Client: What is the target?

Consultant: A redoxin domain-containing protein from Actinomycetota, possibly just one domain of it.

Client: Here is its sequence: MRKIIAIITCSLLLASCSAPSTKKSDAIGEIVSCTTINTDRITTKGTVLPCLDGGPGIVMEALRGPVVVNVWGSWCAPCIEEMPYFVALAETGKINIVGVDVEEKNVAAGKKFALSHGMNWPILYDPDGRTKALYGMGVPVTWYINAKGEVAYRHVGLVKSRKILFDEVRKYLDVDL

And the starting design, a 65-residue minibinder: GLRFPNLTREDARRVLREVFREYGVSFHPRMDRDFDEWWREQQRLGRSNDELVRALEDFLERLFR

A model of the two together, with the target as the first chain:
Amino acid sequence: MRKIIAIITCSLLLASCSAPSTKKSDAIGEIVSCTTINTDRITTKGTVLPCLDGGPGIVMEALRGPVVVNVWGSWCAPCIEEMPYFVALAETGKINIVGVDVEEKNVAAGKKFALSHGMNWPILYDPDGRTKALYGMGVPVTWYINAKGEVAYRHVGLVKSRKILFDEVRKYLDVDL
Amino acid sequence: GLRFPNLTREDARRVLREVFREYGVSFHPRMDRDFDEWWREQQRLGRSNDELVRALEDFLERLFR
Repeated sequence: MRKIIAIITCSLLLASCSAPSTKKSDAIGEIVSCTTINTDRITTKGTVLPCLDGGPGIVMEALRGPVVVNVWGSWCAPCIEEMPYFVALAETGKINIVGVDVEEKNVAAGKKFALSHGMNWPILYDPDGRTKALYGMGVPVTWYINAKGEVAYRHVGLVKSRKILFDEVRKYLDVDL
Repeated sequence: GLRFPNLTREDARRVLREVFREYGVSFHPRMDRDFDEWWREQQRLGRSNDELVRALEDFLERLFR
């Protein structure tokens, strides 16, 4: 009796599951497009990076704030440790984050890393280190670009806590978190 | 300050690795080339050991400025 009712209920949920519970809404997600990145429409020359999603990216010199730029690679163990703090920052909805995926062997490695760690923000793709000025000898590096388009701060290395990240955003980007 | 009576290339590379581990930095895959370029520049300049130790200290400080 109760097991037969569960089967009928499961059949009704099949119609609902086919609509709301598709594979693309859950564990994998999608790489965010770069069309929402704030850029200066006048600056058309410089280092052109594609988007990690495979779509159009930006001229890096055109990037404008306020924005947190996080430079990482799929080969970077400390980048895993700090990523939950950036996810928490993104969830506030109070500040834009732009990732830069550097020094990759292939785009699939970068995409897998981004999806596995919940990066729900635009990510630029630099497999060959064309933006080495951002990260020098290694990653992670976090850049704080203010509303004036100035680099207010550069954090080299692991952001060791959510408090540190949030304090830096408040201090350098004047964001109420 | 750093204390090396005779700073070798391998000593300088080890110091970089230790500092970057403390700050939680992973070296990018091409770092050895960049380090070799820096080291060769110091040799081309004819730096004494004391100058080389100071150059390494300055290099480290600039990474975190």

Where does it sit?

Consultant: Mainly along the target's Y135 to V139 stretch, with W75, C76, E103 and K132 nearby, and on the R154 to L158 segment. Every structure and binding outcome here comes from computation rather than experiment.

Client: Take H28T. The binder's loop residue H28 lies against the target's W75, E103, Y135 and M137, and hydrogen bonds to the backbones of G136 and M137. Is it worth it?

Consultant: Not for binding; essentially no change is expected. Threonine loses the bond to G136 but keeps the packing and the backbone link to M137, so the histidine ring seems dispensable. The starting design remains the running best.

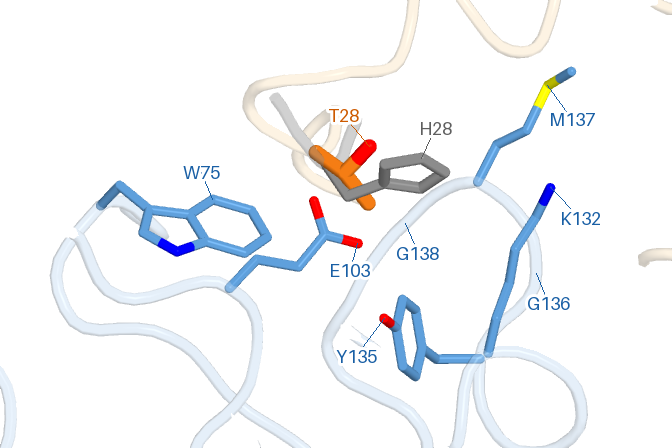
H28T near the target's W75, E103, Y135 and M137, with the old side chain gray, the new one orange and target residues blue. These views use one predicted model apiece and draw its polar contacts as dashes; the discussion ignores those that don't recur across predictions.

Client: In the binder's third helix, L63 offers only a backbone hydrogen bond to the target's R154. What does L63Y do to affinity?

Consultant: Predicted affinity rises, and this mutant becomes the running best. Tyrosine keeps that bond, packs against the target's G136 and V156, and hydrogen bonds to the backbone of Y135. Its longer, hydroxyl-tipped ring probably reaches surface that leucine cannot.

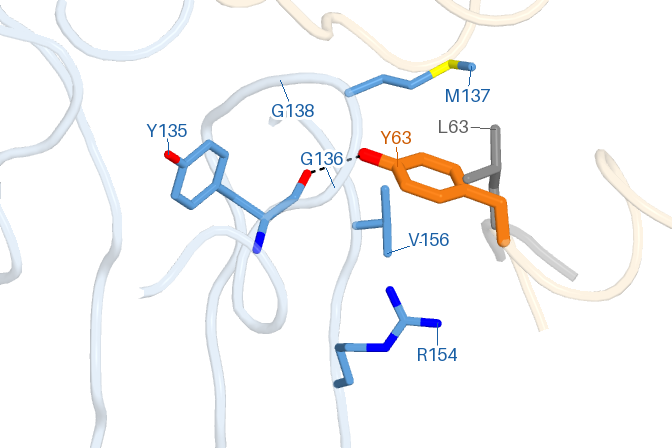
L63Y with the target's Y135, G136, R154 and V156.

Client: The binder's loop residue G24 makes a backbone hydrogen bond with the target's L158. Would G24L loosen the hold?

Consultant: Yes, the modelled hold loosens. Leucine touches L158, but the backbone bond disappears, and a little hydrophobic contact apparently does not repay that loss. G24 stays.

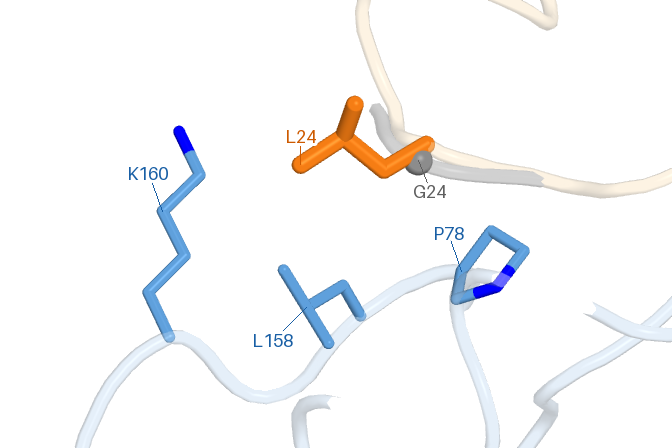
G24L beside the target's P78, L158 and K160.

Client: Next, S26Q with H28T. The binder's loop residue S26 rests on the target's W75 and C76 and pairs backbones with V139, while H28 still lies across W75, E103, Y135 and M137. How does the pair alter the interaction?

Consultant: The predicted interaction is enhanced, and both substitutions enter the running best. Q26 keeps serine's contacts and reaches the target's P78; T28 adds G138 but drops the bond to G136. The binder's V25 now meets V156, and its R30 trades a salt bridge with E103 for packing and a backbone bond. H28T alone was neutral, which hints at glutamine's longer reach, but without a separate S26Q mutant the credit belongs to the pair.

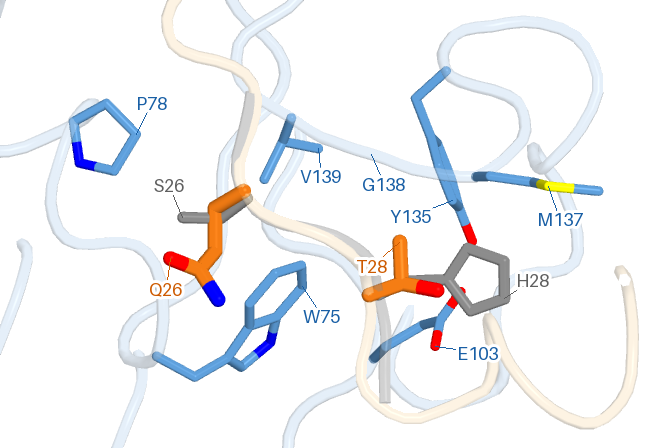
S26Q and H28T with the target's W75, P78, E103, M137 and V139.

Client: The binder's Y63 now packs against the target's Y135 and V156, hydrogen bonds to the backbones of Y135 and G138, and bonds through its own backbone to R154. Does Y63L sacrifice binding strength?

Consultant: Yes, a great deal of predicted strength is lost. Leucine only grazes R154 and V156, and the binder's V25 slips off V156 too. With no ring or hydroxyl, it presumably cannot bridge these parts of the target. Y63 stays.

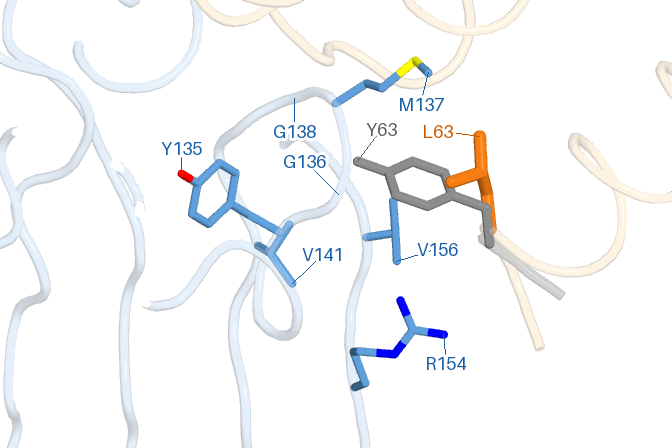
Y63L with the target's Y135, G138, R154 and V156.

Client: The binder's V25, in the loop, sits on the target's G138, V139 and V156, and F59, in the third helix, sits on M137. Does V25E with F59K weaken the interaction?

Consultant: Yes, the predicted interaction is far weaker, and no reliable pose emerges from which to read contacts. Both substitutions put charge where hydrophobic side chains met nonpolar surface, which is probably costly, though their shares cannot be separated. Neither is kept.

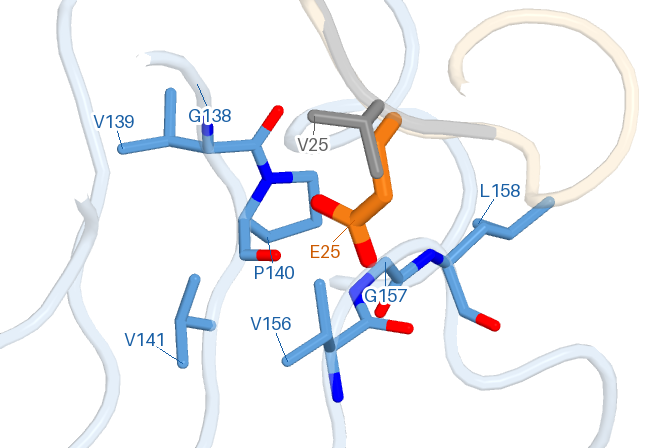
V25E near the target's G138, V139 and V156, with the mutant laid onto the earlier design's pose.

Client: Consider G24P with T28E. The binder's G24 pairs backbones with the target's L158; T28 does so with M137 and touches W75, E103, Y135 and G138. Worth it?

Consultant: Probably not; binding is predicted to fall sharply, and the pose is too uncertain to interpret. Proline restricts the backbone and lacks an amide hydrogen, while glutamate could bring negative charge near the target's E103. Either or both may be responsible, and both are dropped.

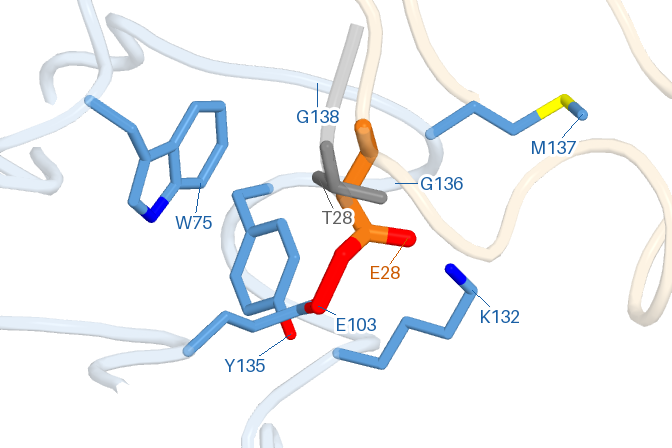
T28E with the target's W75, E103, Y135 and M137.

Client: How does affinity change with T28V alone, at that same position against W75, E103, Y135, M137 and G138?

Consultant: Predicted affinity falls, so T28 stays. Valine retains most contacts but loses G138. The binder's V25 leaves V156, and its R30 lifts off D128 while regaining the salt bridge with E103. Valine resembles threonine in shape, and histidine also served here, so some polarity may suit this spot beside E103.

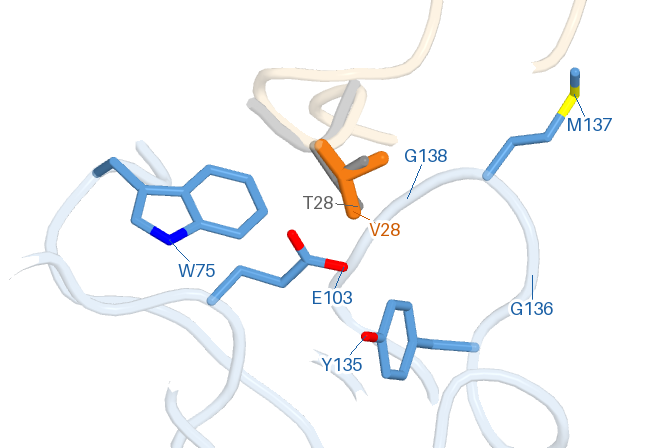
T28V with the target's W75, E103, M137 and G138.

Client: The binder's T8, in a loop, and L56, in the third helix, have no lasting contact with the target. Would T8S with L56F loosen the hold?

Consultant: Yes, the modelled hold loosens greatly, and the pair is discarded. Neither new residue engages the target, yet the binder's V25 loses V156 and its R30 loses a salt bridge with D128. Direct contacts do not explain this; altered packing within the binder is one possibility.

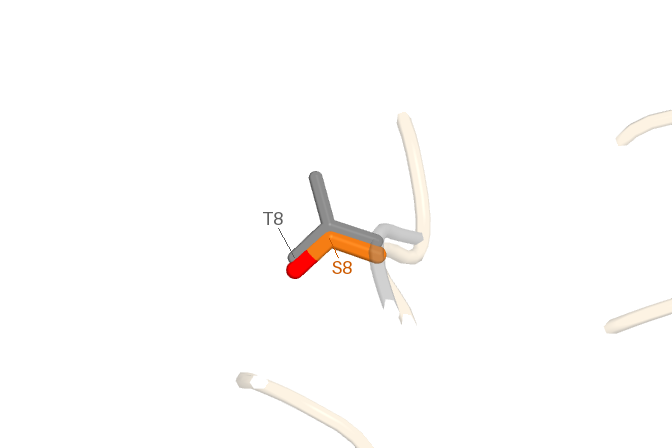
T8S, with the old binder laid onto the new pose and no target residue close enough to draw.

Client: Back to the binder's V25, against the target's G138, V139 and V156. How does V25F alter the interaction?

Consultant: The predicted interaction is greatly diminished, so V25 stays. Phenylalanine adds contact with M137 and G157, but the pose shifts. The salt bridges from the binder's R30 to D128 and its D34 to K132 break, and R30 ends up near the like-charged K132. The ring probably needs more room than this site offers.

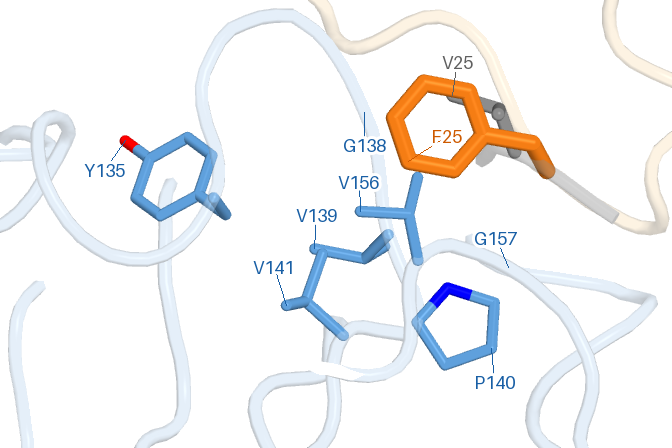
V25F with the target's G138, V139, V156 and G157, the old binder laid onto the new pose.

Client: In the binder's third helix, R62 and Y63 both make backbone bonds to the target's R154, and Y63 also engages Y135, G138 and V156. Does R62S with Y63R sacrifice strength?

Consultant: Yes, predicted strength drops steeply, and neither is retained. S62 hardly reaches R154. R63 still packs on and bonds to Y135, but loses G138 and V156 and brings positive charge close to R154. Repulsion and lost packing are plausible causes, although R62S may contribute too.

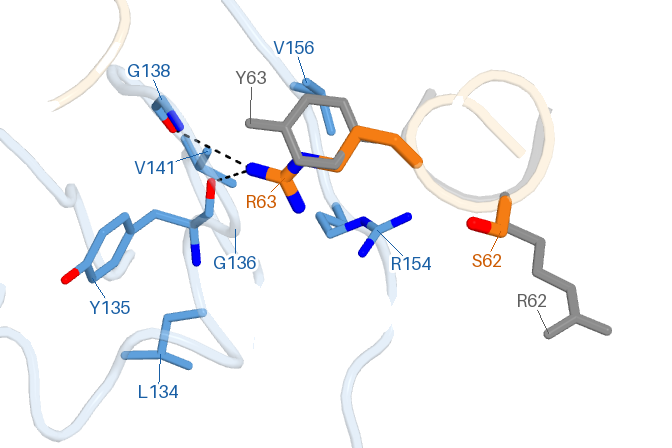
R62S and Y63R with the target's Y135, G138, R154 and V156.

Client: The binder's loop residue F27 only brushes the target's W75, M137 and G138. Does F27R weaken the interaction?

Consultant: Yes, in the model it weakens severely, so F27 stays. Arginine makes the same faint contacts, but the binder's V25 loses V156 and its R30 parts from D128. Position 27's own target contacts do not account for that; phenylalanine may help support the loop's shape.

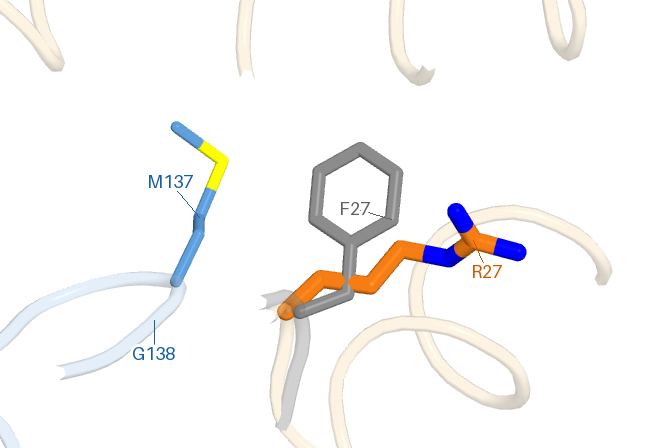
F27R beside the target's M137 and G138.

Client: What about V25L, where the binder's valine meets the target's G138, V139 and V156? Worth it?

Consultant: Probably not; a large loss of binding is predicted, and V25 is kept. Leucine adds G157, but the binder's R30 loses its packing on E103 and its salt bridge with D128, bonding to the G129 backbone and approaching K132 instead. As with phenylalanine, extra bulk here seems to unsettle contacts farther along the binder.

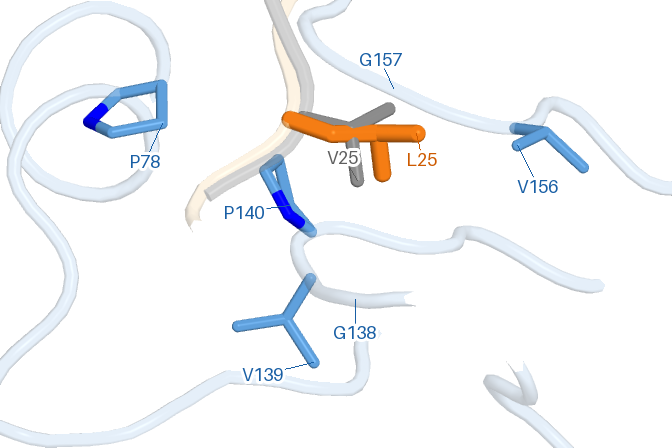
V25L with the target's G138, V139, V156 and G157.

Client: The binder's G24 still has just its backbone bond with the target's L158. What does G24R do to affinity?

Consultant: Predicted affinity rises, making this mutant the running best. Arginine preserves the bond, packs against L158 and forms a salt bridge with the target's E81. Leucine, tried on an earlier design, also touched L158 but lost the bond and offered no charge. A side chain here apparently pays when it reaches E81 with the backbone pairing intact.

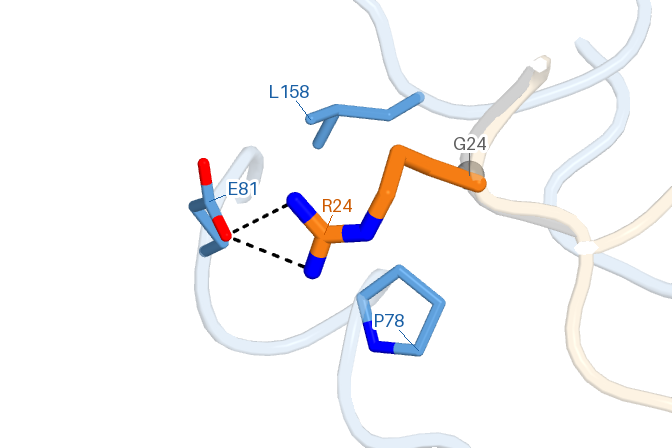
G24R with the target's P78, E81 and L158.

Client: With R24 in place, the binder's Y63 still engages the target's Y135, G138, R154 and V156. Would Y63L loosen the hold now?

Consultant: Yes, the predicted hold is far looser. Leucine keeps only the backbone bond to R154. The salt bridge gained at position 24 does not appear to replace tyrosine's packing and hydrogen bonds, so Y63 stays.

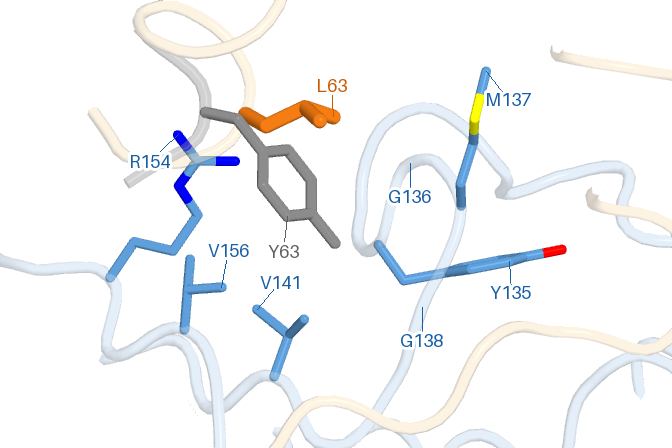
Y63L in the R24 design, with the target's Y135, G138, R154 and V156.

Client: Which design is best overall?

Consultant: The one carrying G24R, S26Q, H28T and L63Y. It is predicted to bind far better than the start, with a confidently modelled interface.

Its sequence is: GLRFPNLTREDARRVLREVFREYRVQFTPRMDRDFDEWWREQQRLGRSNDELVRALEDFLERYFR

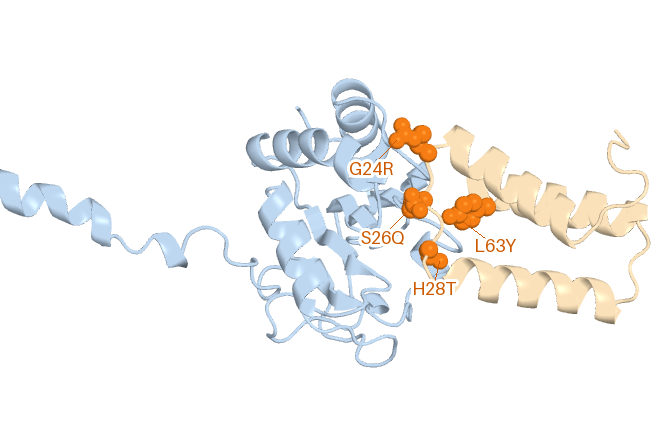
The whole final complex, with the target pale blue, the binder pale orange and side chains that differ from the start as orange spheres.

Client: So what does this target want from a binder?

Consultant: The predictions favor a loop that pairs backbones with the target's L158, V139 and M137 through binder positions 24, 26 and 28. They favor arginine at 24 to reach E81, compact valine at 25, and glutamine at 26 together with threonine at 28. At 63 they favor tyrosine, whose ring packs while its hydroxyl can bond to the target's backbone. The binder's F20, M31, F35 and F59 surround M137, and its R30 and D34 pair with D128 and K132, though none of these was varied alone.

They disfavor bulk at 25, leucine at 24 or 63, valine at 28 and arginine at 27. Charge at 25, 28, 59 or 63 and proline at 24 look risky, but appear only in paired substitutions. Even residues with little or no target contact deserve care, since changing them can cost predicted binding.